# Shaping a nanobody against a PqqA binding protein

How does a binder grip a surface that mixes charged, polar and oily groups? This site on a PqqA binding protein from Gammaproteobacteria sets acidic side chains beside aromatic rings and an exposed stretch of backbone. A partner has to cover the nonpolar patches while compensating any polar group it removes from water.

The target sequence is: MSEAIDRSTVYRLRPGWRLQWEEAQQCHVLLYPEGMVQLNESAGAILTLLDGKRDVAALIAELERRYPQAPVQELAQDVEEFLHDASNQGWIHHG

The starting nanobody, 119 residues long, is: EVQLVESGGGLVQAGGSLRLSCAASGFTVSSYEIGWYRQAPGKQRVVVASITKWGYLFYANSVKGRFTISRDNAKNTVYLQMNSLKPEDTAVYYCARGGESGNLEDASWGQGTQVTVSS

Co-folded model of the target and the binder:
Amino acid sequence: MSEAIDRSTVYRLRPGWRLQWEEAQQCHVLLYPEGMVQLNESAGAILTLLDGKRDVAALIAELERRYPQAPVQELAQDVEEFLHDASNQGWIHHG
Amino acid sequence: EVQLVESGGGLVQAGGSLRLSCAASGFTVSSYEIGWYRQAPGKQRVVVASITKWGYLFYANSVKGRFTISRDNAKNTVYLQMNSLKPEDTAVYYCARGGESGNLEDASWGQGTQVTVSS
Repeated sequence: MSEAIDRSTVYRLRPGWRLQWEEAQQCHVLLYPEGMVQLNESAGAILTLLDGKRDVAALIAELERRYPQAPVQELAQDVEEFLHDASNQGWIHHG
Repeated sequence: EVQLVESGGGLVQAGGSLRLSCAASGFTVSSYEIGWYRQAPGKQRVVVASITKWGYLFYANSVKGRFTISRDNAKNTVYLQMNSLKPEDTAVYYCARGGESGNLEDASWGQGTQVTVSS
């Protein structure tokens, strides 16, 4: 079970971490001082929208706009679950 | 138990076609991102195509226009239709289910199916 995400929260990458597109592998990666994390397509889509300004509600709204075929409640739940897990793993944080 | 079983590989002449199947058990394919990856001898495993639970399809540049990923929810199976095959497509093809974080290290992988394209 994941804990509920406050949709007014603004997430950002942990300081010193970078999101980068890797053309040879055709995927996004998270780079950090000790290594990297290879991401699937959905994780890359979410993380590219973390600009330090969008709260979770705005993030979900932008993804709904980009993926209009997705069921709205499922997309929102998936985004919240991803943010919870990424925060627990120390990839992202909030203020 | 989560399992993914690839099938449909084989030997085919350049220009030919194959359809790969990824039969899933222990989970519902529509609830996860499923992708096809390939690994040539001595190379890293790289993405070929993926389908998100949001309905978005992704294709690597090298296969765009030739390969089509699809999903049959009634059969709990993901397919990769491969047309206009080239010798460069020779590899072991794997399907994989993503986890919650999207870290590919945490993905569930099948055992792979060999595709060999002869000139």

All structures and outcomes here are computed from models of the interface, and none is measured. Each design adds mutations to the incumbent, the best nanobody so far, in its binding loops CDR1, CDR2 and CDR3.

## The three loops at the interface

What does E33T/S101R do to the starting nanobody? It is predicted to be deleterious. The binder's E33, in CDR1, hydrogen-bonds to target S42 and to the backbone of target E41 and S42, while S101 in CDR3 contacts target D85 and W91. The mutant cannot be placed reliably, so neither mutation can be singled out.

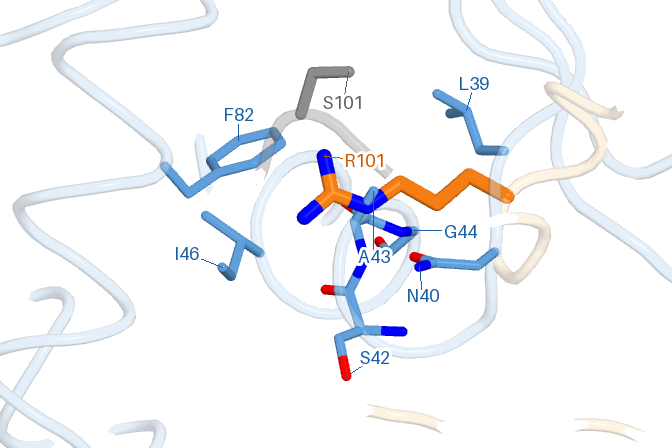
S101R is laid onto the earlier pose near target N40, A43 and F82, with the old side chain gray, the new one orange and target residues blue. These views use one predicted model apiece and draw its polar contacts as dashes; only those that persist from model to model count as bonds in the text.

How does E33L/T52Y fare? It comes out behind in the prediction, without a dependable binding pose. Leucine cannot make glutamate's side-chain hydrogen bonds, and tyrosine adds bulk where CDR2's T52 only grazes target E41 and S42. Either could be responsible.

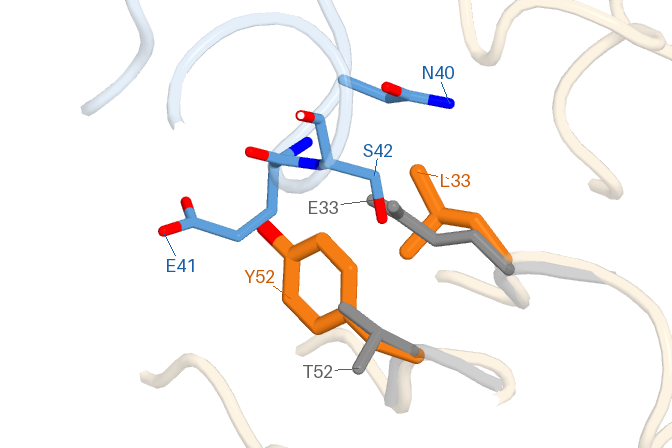
E33L/T52Y is laid onto the earlier pose beside target N40, E41 and S42.

What follows from K53G/N103Y? Predicted affinity decreases. Glycine removes the CDR2 lysine that forms a salt bridge with target D78, and tyrosine replaces a CDR3 asparagine resting against target V37 and W91. The lost charge pair is a plausible cost, but the new contacts are uncertain.

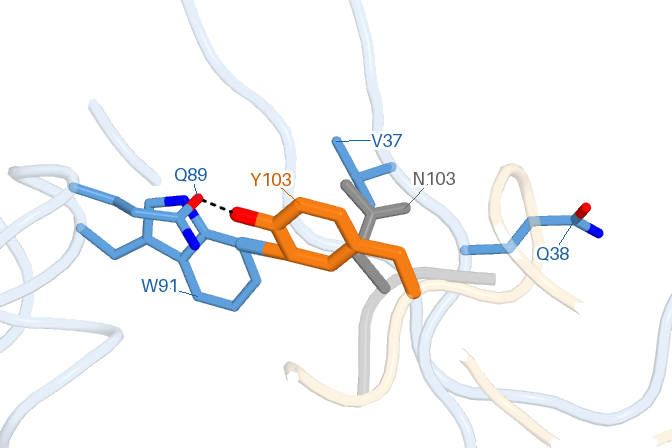
N103Y is shown with target V37, Q38, Q89 and W91.

And S101K/N103H? This pair is also predicted to be deleterious, so the starting nanobody remains the incumbent. Both original residues lie against target W91. Larger replacements may disturb that fit, though the model offers no trustworthy pose to check.

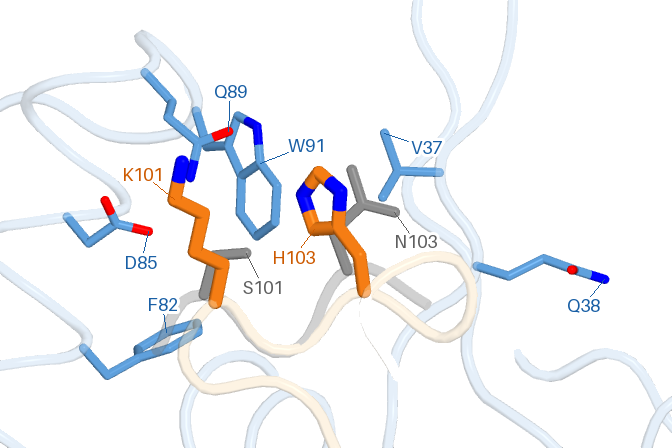
S101K/N103H appears among target V37, D85, Q89 and W91.

## Around the target's helices

What is the effect of I34M/E100L? The design comes out ahead in the prediction and becomes the incumbent. Binder position 34 makes no consistent target contact with either side chain. In CDR3, E100 sits near target E81, another negative charge, whereas leucine just brushes target D85. Relief of repulsion is a likely explanation, although the two mutations are not tested apart.

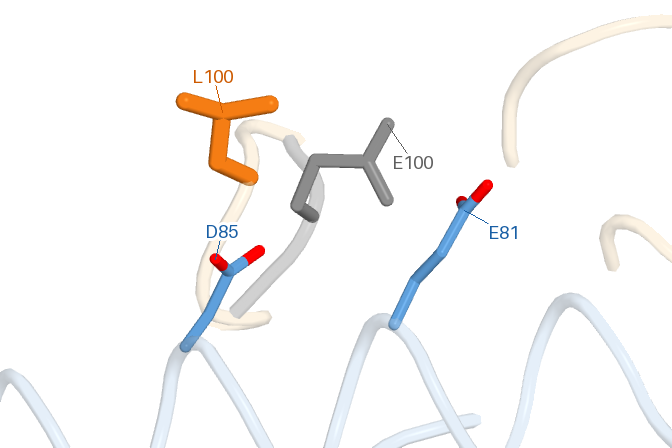
E100L is shown with target E81 and D85.

Where does E33Q/G102Y land? It falls far behind in the prediction, and its placement is unresolved. Glutamine keeps roughly the shape of the binder's E33 but loses its charge. Tyrosine replaces a CDR3 glycine whose backbone hydrogen-bonds to that of target N40, so two polar contacts are at risk together.

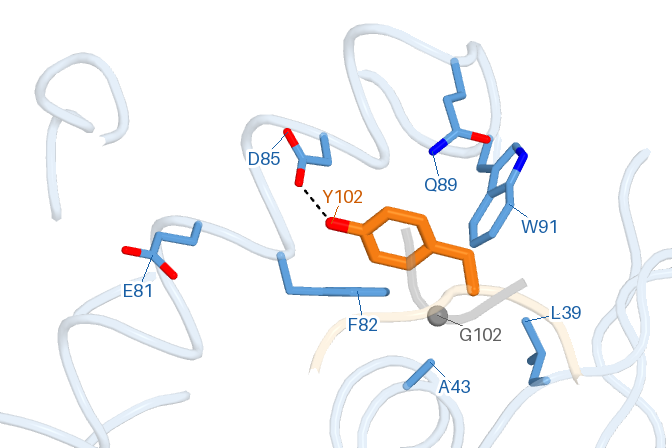
G102Y appears with target L39, A43, F82, D85 and W91.

What about W54P/F58Y in CDR2? It is predicted to be neutral and is not kept. The binder's W54 spreads over target S42, I46, Y67, A70, L75 and D78, while proline meets target E74, L75 and D78. Either ring at binder position 58 lies against target E41, and framework V46 gains contact with target Q26. The new packing may offset what is lost.

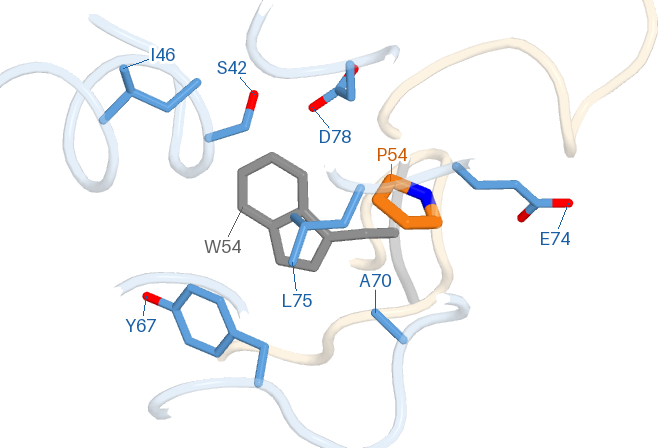
W54P is shown with target I46, Y67, E74, L75 and D78.

How does the interface respond to E33M/F58R? Predicted affinity decreases sharply, and no reliable complex emerges. Methionine cannot reproduce the hydrogen bonds of the binder's E33. Arginine might in principle pair with target E41, which the original phenylalanine touches, but any such gain fails to rescue the design.

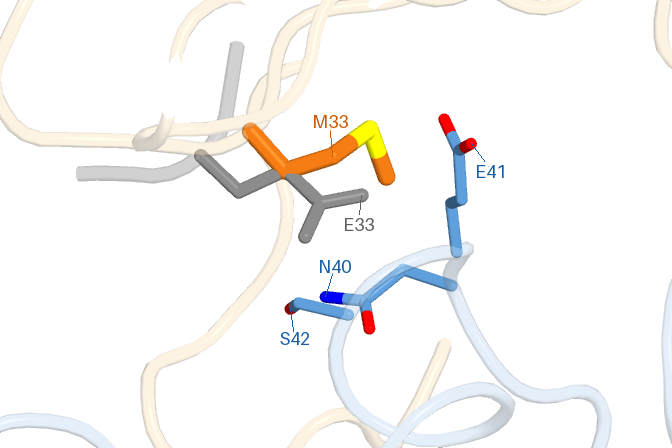
E33M appears beside target N40, E41 and S42.

What happens with L100D/G102L? The pair is predicted to be strongly deleterious. Aspartate returns negative charge to a CDR3 position near target D85, and leucine adds bulk where the binder's backbone meets target N40. Both are plausible costs, but the pose is too uncertain to distinguish them.

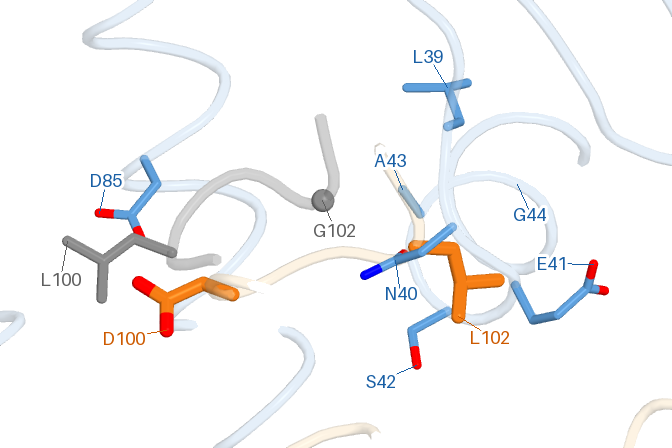
L100D/G102L is laid onto the earlier pose near target L39, N40, A43 and D85.

What does E33S do alone? It comes out far behind in the prediction, with no settled binding mode. This isolates the importance of the binder's glutamate. Its reach and charged hydrogen-bond acceptors probably suit the backbone NH groups at target E41 and S42, where a helix begins, in a way that serine cannot match.

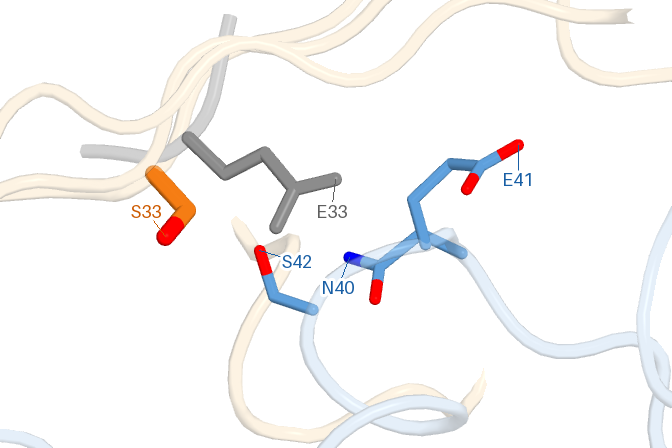
E33S is shown with target N40, E41 and S42.

Does S101G change anything? Predicted affinity holds about level, and serine stays. The binder's S101 rests on target W91, whereas glycine only skims that ring and target A43, F82, D85 and Q89. The serine side chain appears to contribute little.

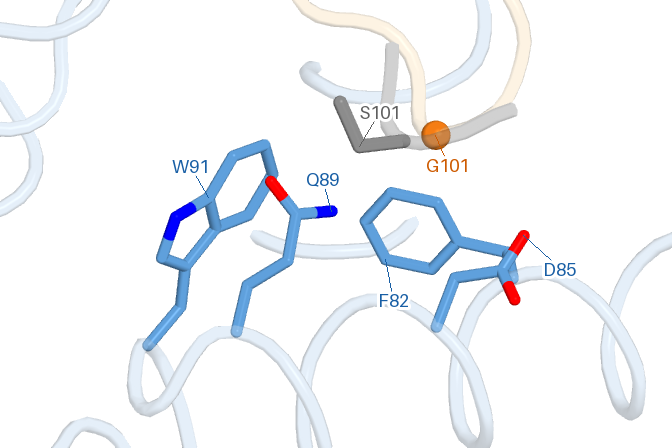
S101G appears with target F82, D85, Q89 and W91.

How does E33Y/Y56F compare with the incumbent? Predicted affinity decreases greatly, and the model finds no convincing arrangement. The binder's Y56, which lies against target Y67, loses only a hydroxyl, while position 33 loses its carboxylate. Given the result for E33S, the latter is the likelier cause.

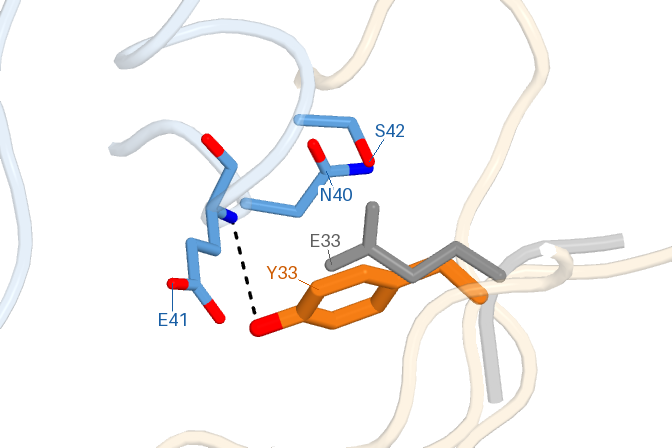
E33Y is shown beside target N40, E41 and S42.

## CDR3 between the target's strand and helices

What comes of N103S? It is predicted to be beneficial and is carried forward. Asparagine touches target V37 and W91, while serine keeps only the contact with W91. These contacts do not explain the gain.

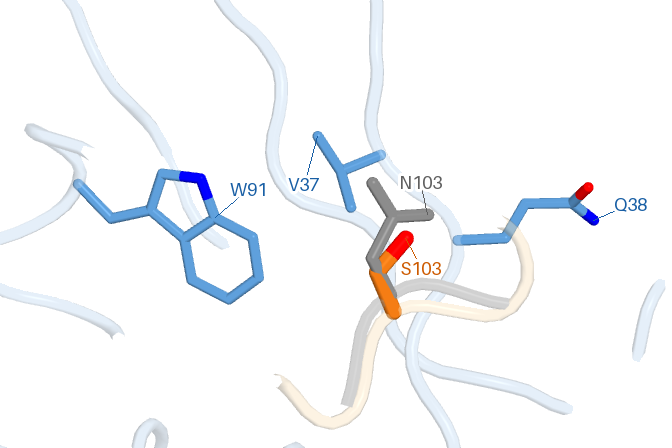
N103S appears with target V37, Q38 and W91.

And S103R at the same position? The mutation is predicted to be neutral, so the incumbent keeps serine. Arginine lies along target V37 and W91 and hydrogen-bonds to target Q89. A long side chain evidently fits the model, but the cost of immobilizing it may cancel the added contacts.

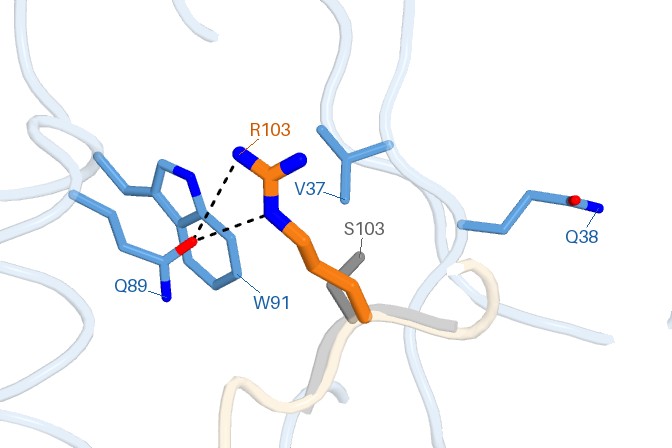
S103R is shown with target V37, Q38, Q89 and W91.

What does L100R/S103T bring? Predicted affinity increases, making this the new incumbent. Where leucine only grazes target F82 and D85, arginine forms a salt bridge with D85. Threonine keeps serine's contact with target W91 and adds target V37, although the binder's L104 loses its packing against target N40. Charge pairing and threonine's extra methyl group may both help, but their shares are unknown.

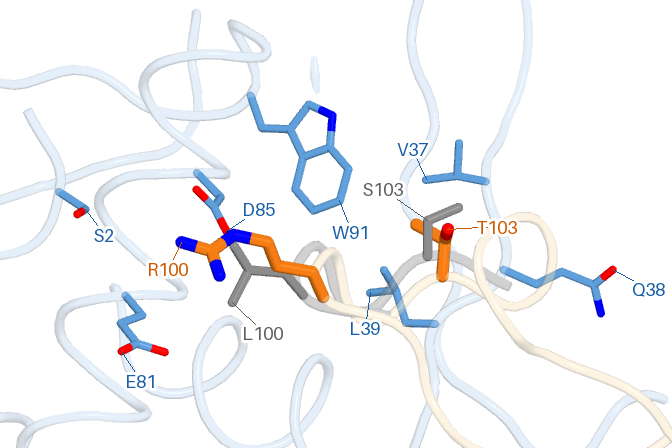
L100R/S103T appears among target V37, E81, D85 and W91.

How does G102Y behave on its own? It is predicted to be strongly deleterious. Tyrosine preserves the backbone hydrogen bond to target N40, presses against target N40, F82, D85 and W91, and hydrogen-bonds to D85. Elsewhere, binder K53 gains a salt bridge with target E81, but binder W54 and N61 lose hydrogen bonds to target D78 and E23, respectively. Accommodating the ring seems to shift the wider interface.

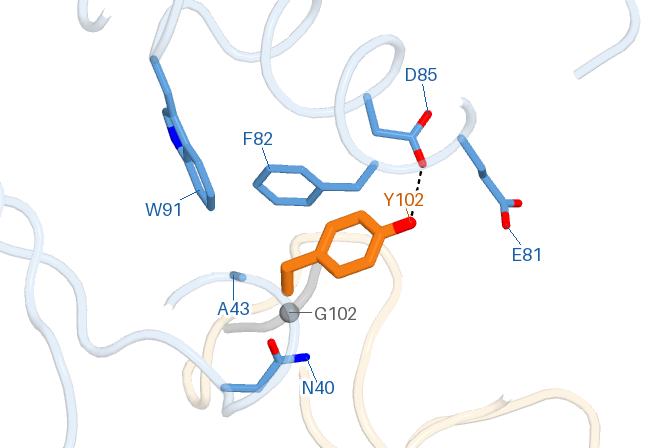
G102Y is shown with target N40, F82, D85 and W91.

What is the result of G98F? It comes out ahead in the prediction and joins the incumbent. Glycine scarcely reaches target N40, whereas phenylalanine settles against it, and the binder's E33 gains a hydrogen bond to the same residue. The ring may fill a gap and steady the neighboring polar contacts.

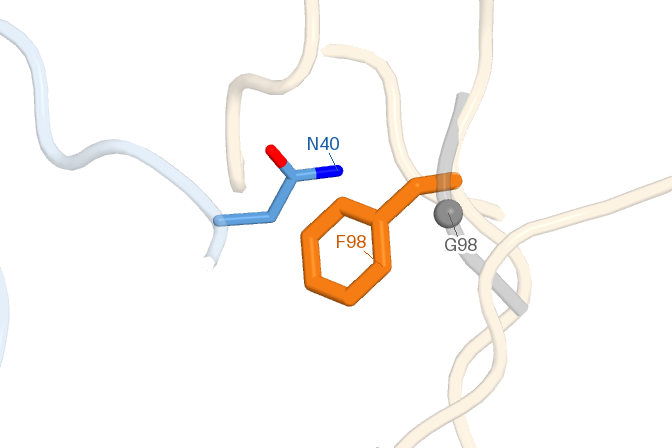
G98F appears beside target N40.

What is the result of G102F? Predicted affinity decreases steeply, and glycine stays. The backbone hydrogen bond to target N40 survives, and the ring adds packing against target A43 and F82, so the contacts alone do not explain the loss. Since tyrosine also fares badly here, the loop may need glycine's small size or backbone freedom.

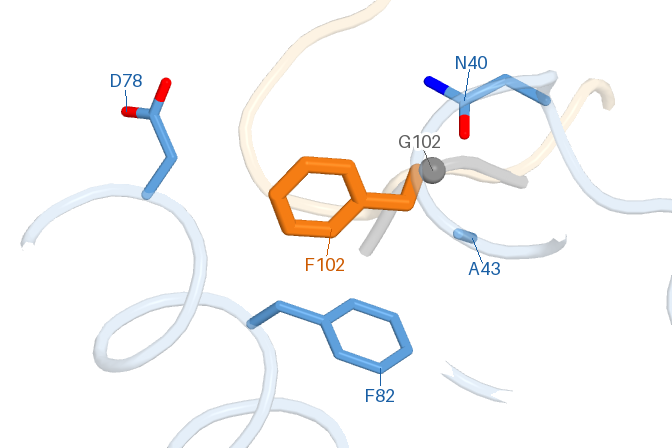
G102F is shown with target N40, A43, D78 and F82.

## The whole interface

The best design carries I34M/G98F/E100R/N103T relative to the start. It comes out far ahead of that nanobody in the prediction, and its interface is modelled with confidence.

Its sequence is: EVQLVESGGGLVQAGGSLRLSCAASGFTVSSYEMGWYRQAPGKQRVVVASITKWGYLFYANSVKGRFTISRDNAKNTVYLQMNSLKPEDTAVYYCARFGRSGTLEDASWGQGTQVTVSS

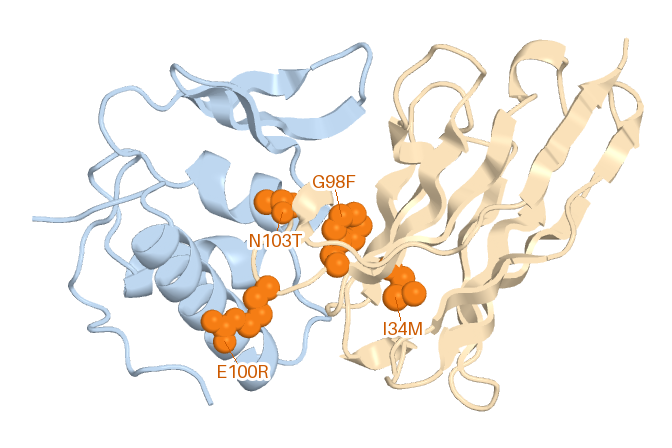
The final complex shows the target in pale blue and the binder in pale orange, with the side chains of I34M/G98F/E100R/N103T as orange spheres.

What does this target want from a binder? Above all, the predictions favor glutamate at binder position 33, hydrogen-bonding to target N40, E41 and S42, and glycine at 102. The backbones of binder G102 and L104 pair with those of target N40 and Q38, and phenylalanine at binder position 98 adds useful packing on target N40.

Toward the target's acidic helix, the predictions lean to neutral or positive side chains, though the evidence comes from paired mutations. Binder K53 pairs with target D78. Binder R100 pairs with target D85 when introduced, but that bridge is not among the final model's contacts. At binder position 103, serine, threonine and arginine all fit against target W91.

CDR2 supplies aromatic packing through W54, Y56 and F58, with some latitude, since W54P/F58Y is neutral in the prediction. The binder's framework completes the interface at target Q25 and Q26. The predictions argue against replacing binder E33, adding bulk at 102 even when it makes new contacts, and, more tentatively, placing an acidic side chain at 100.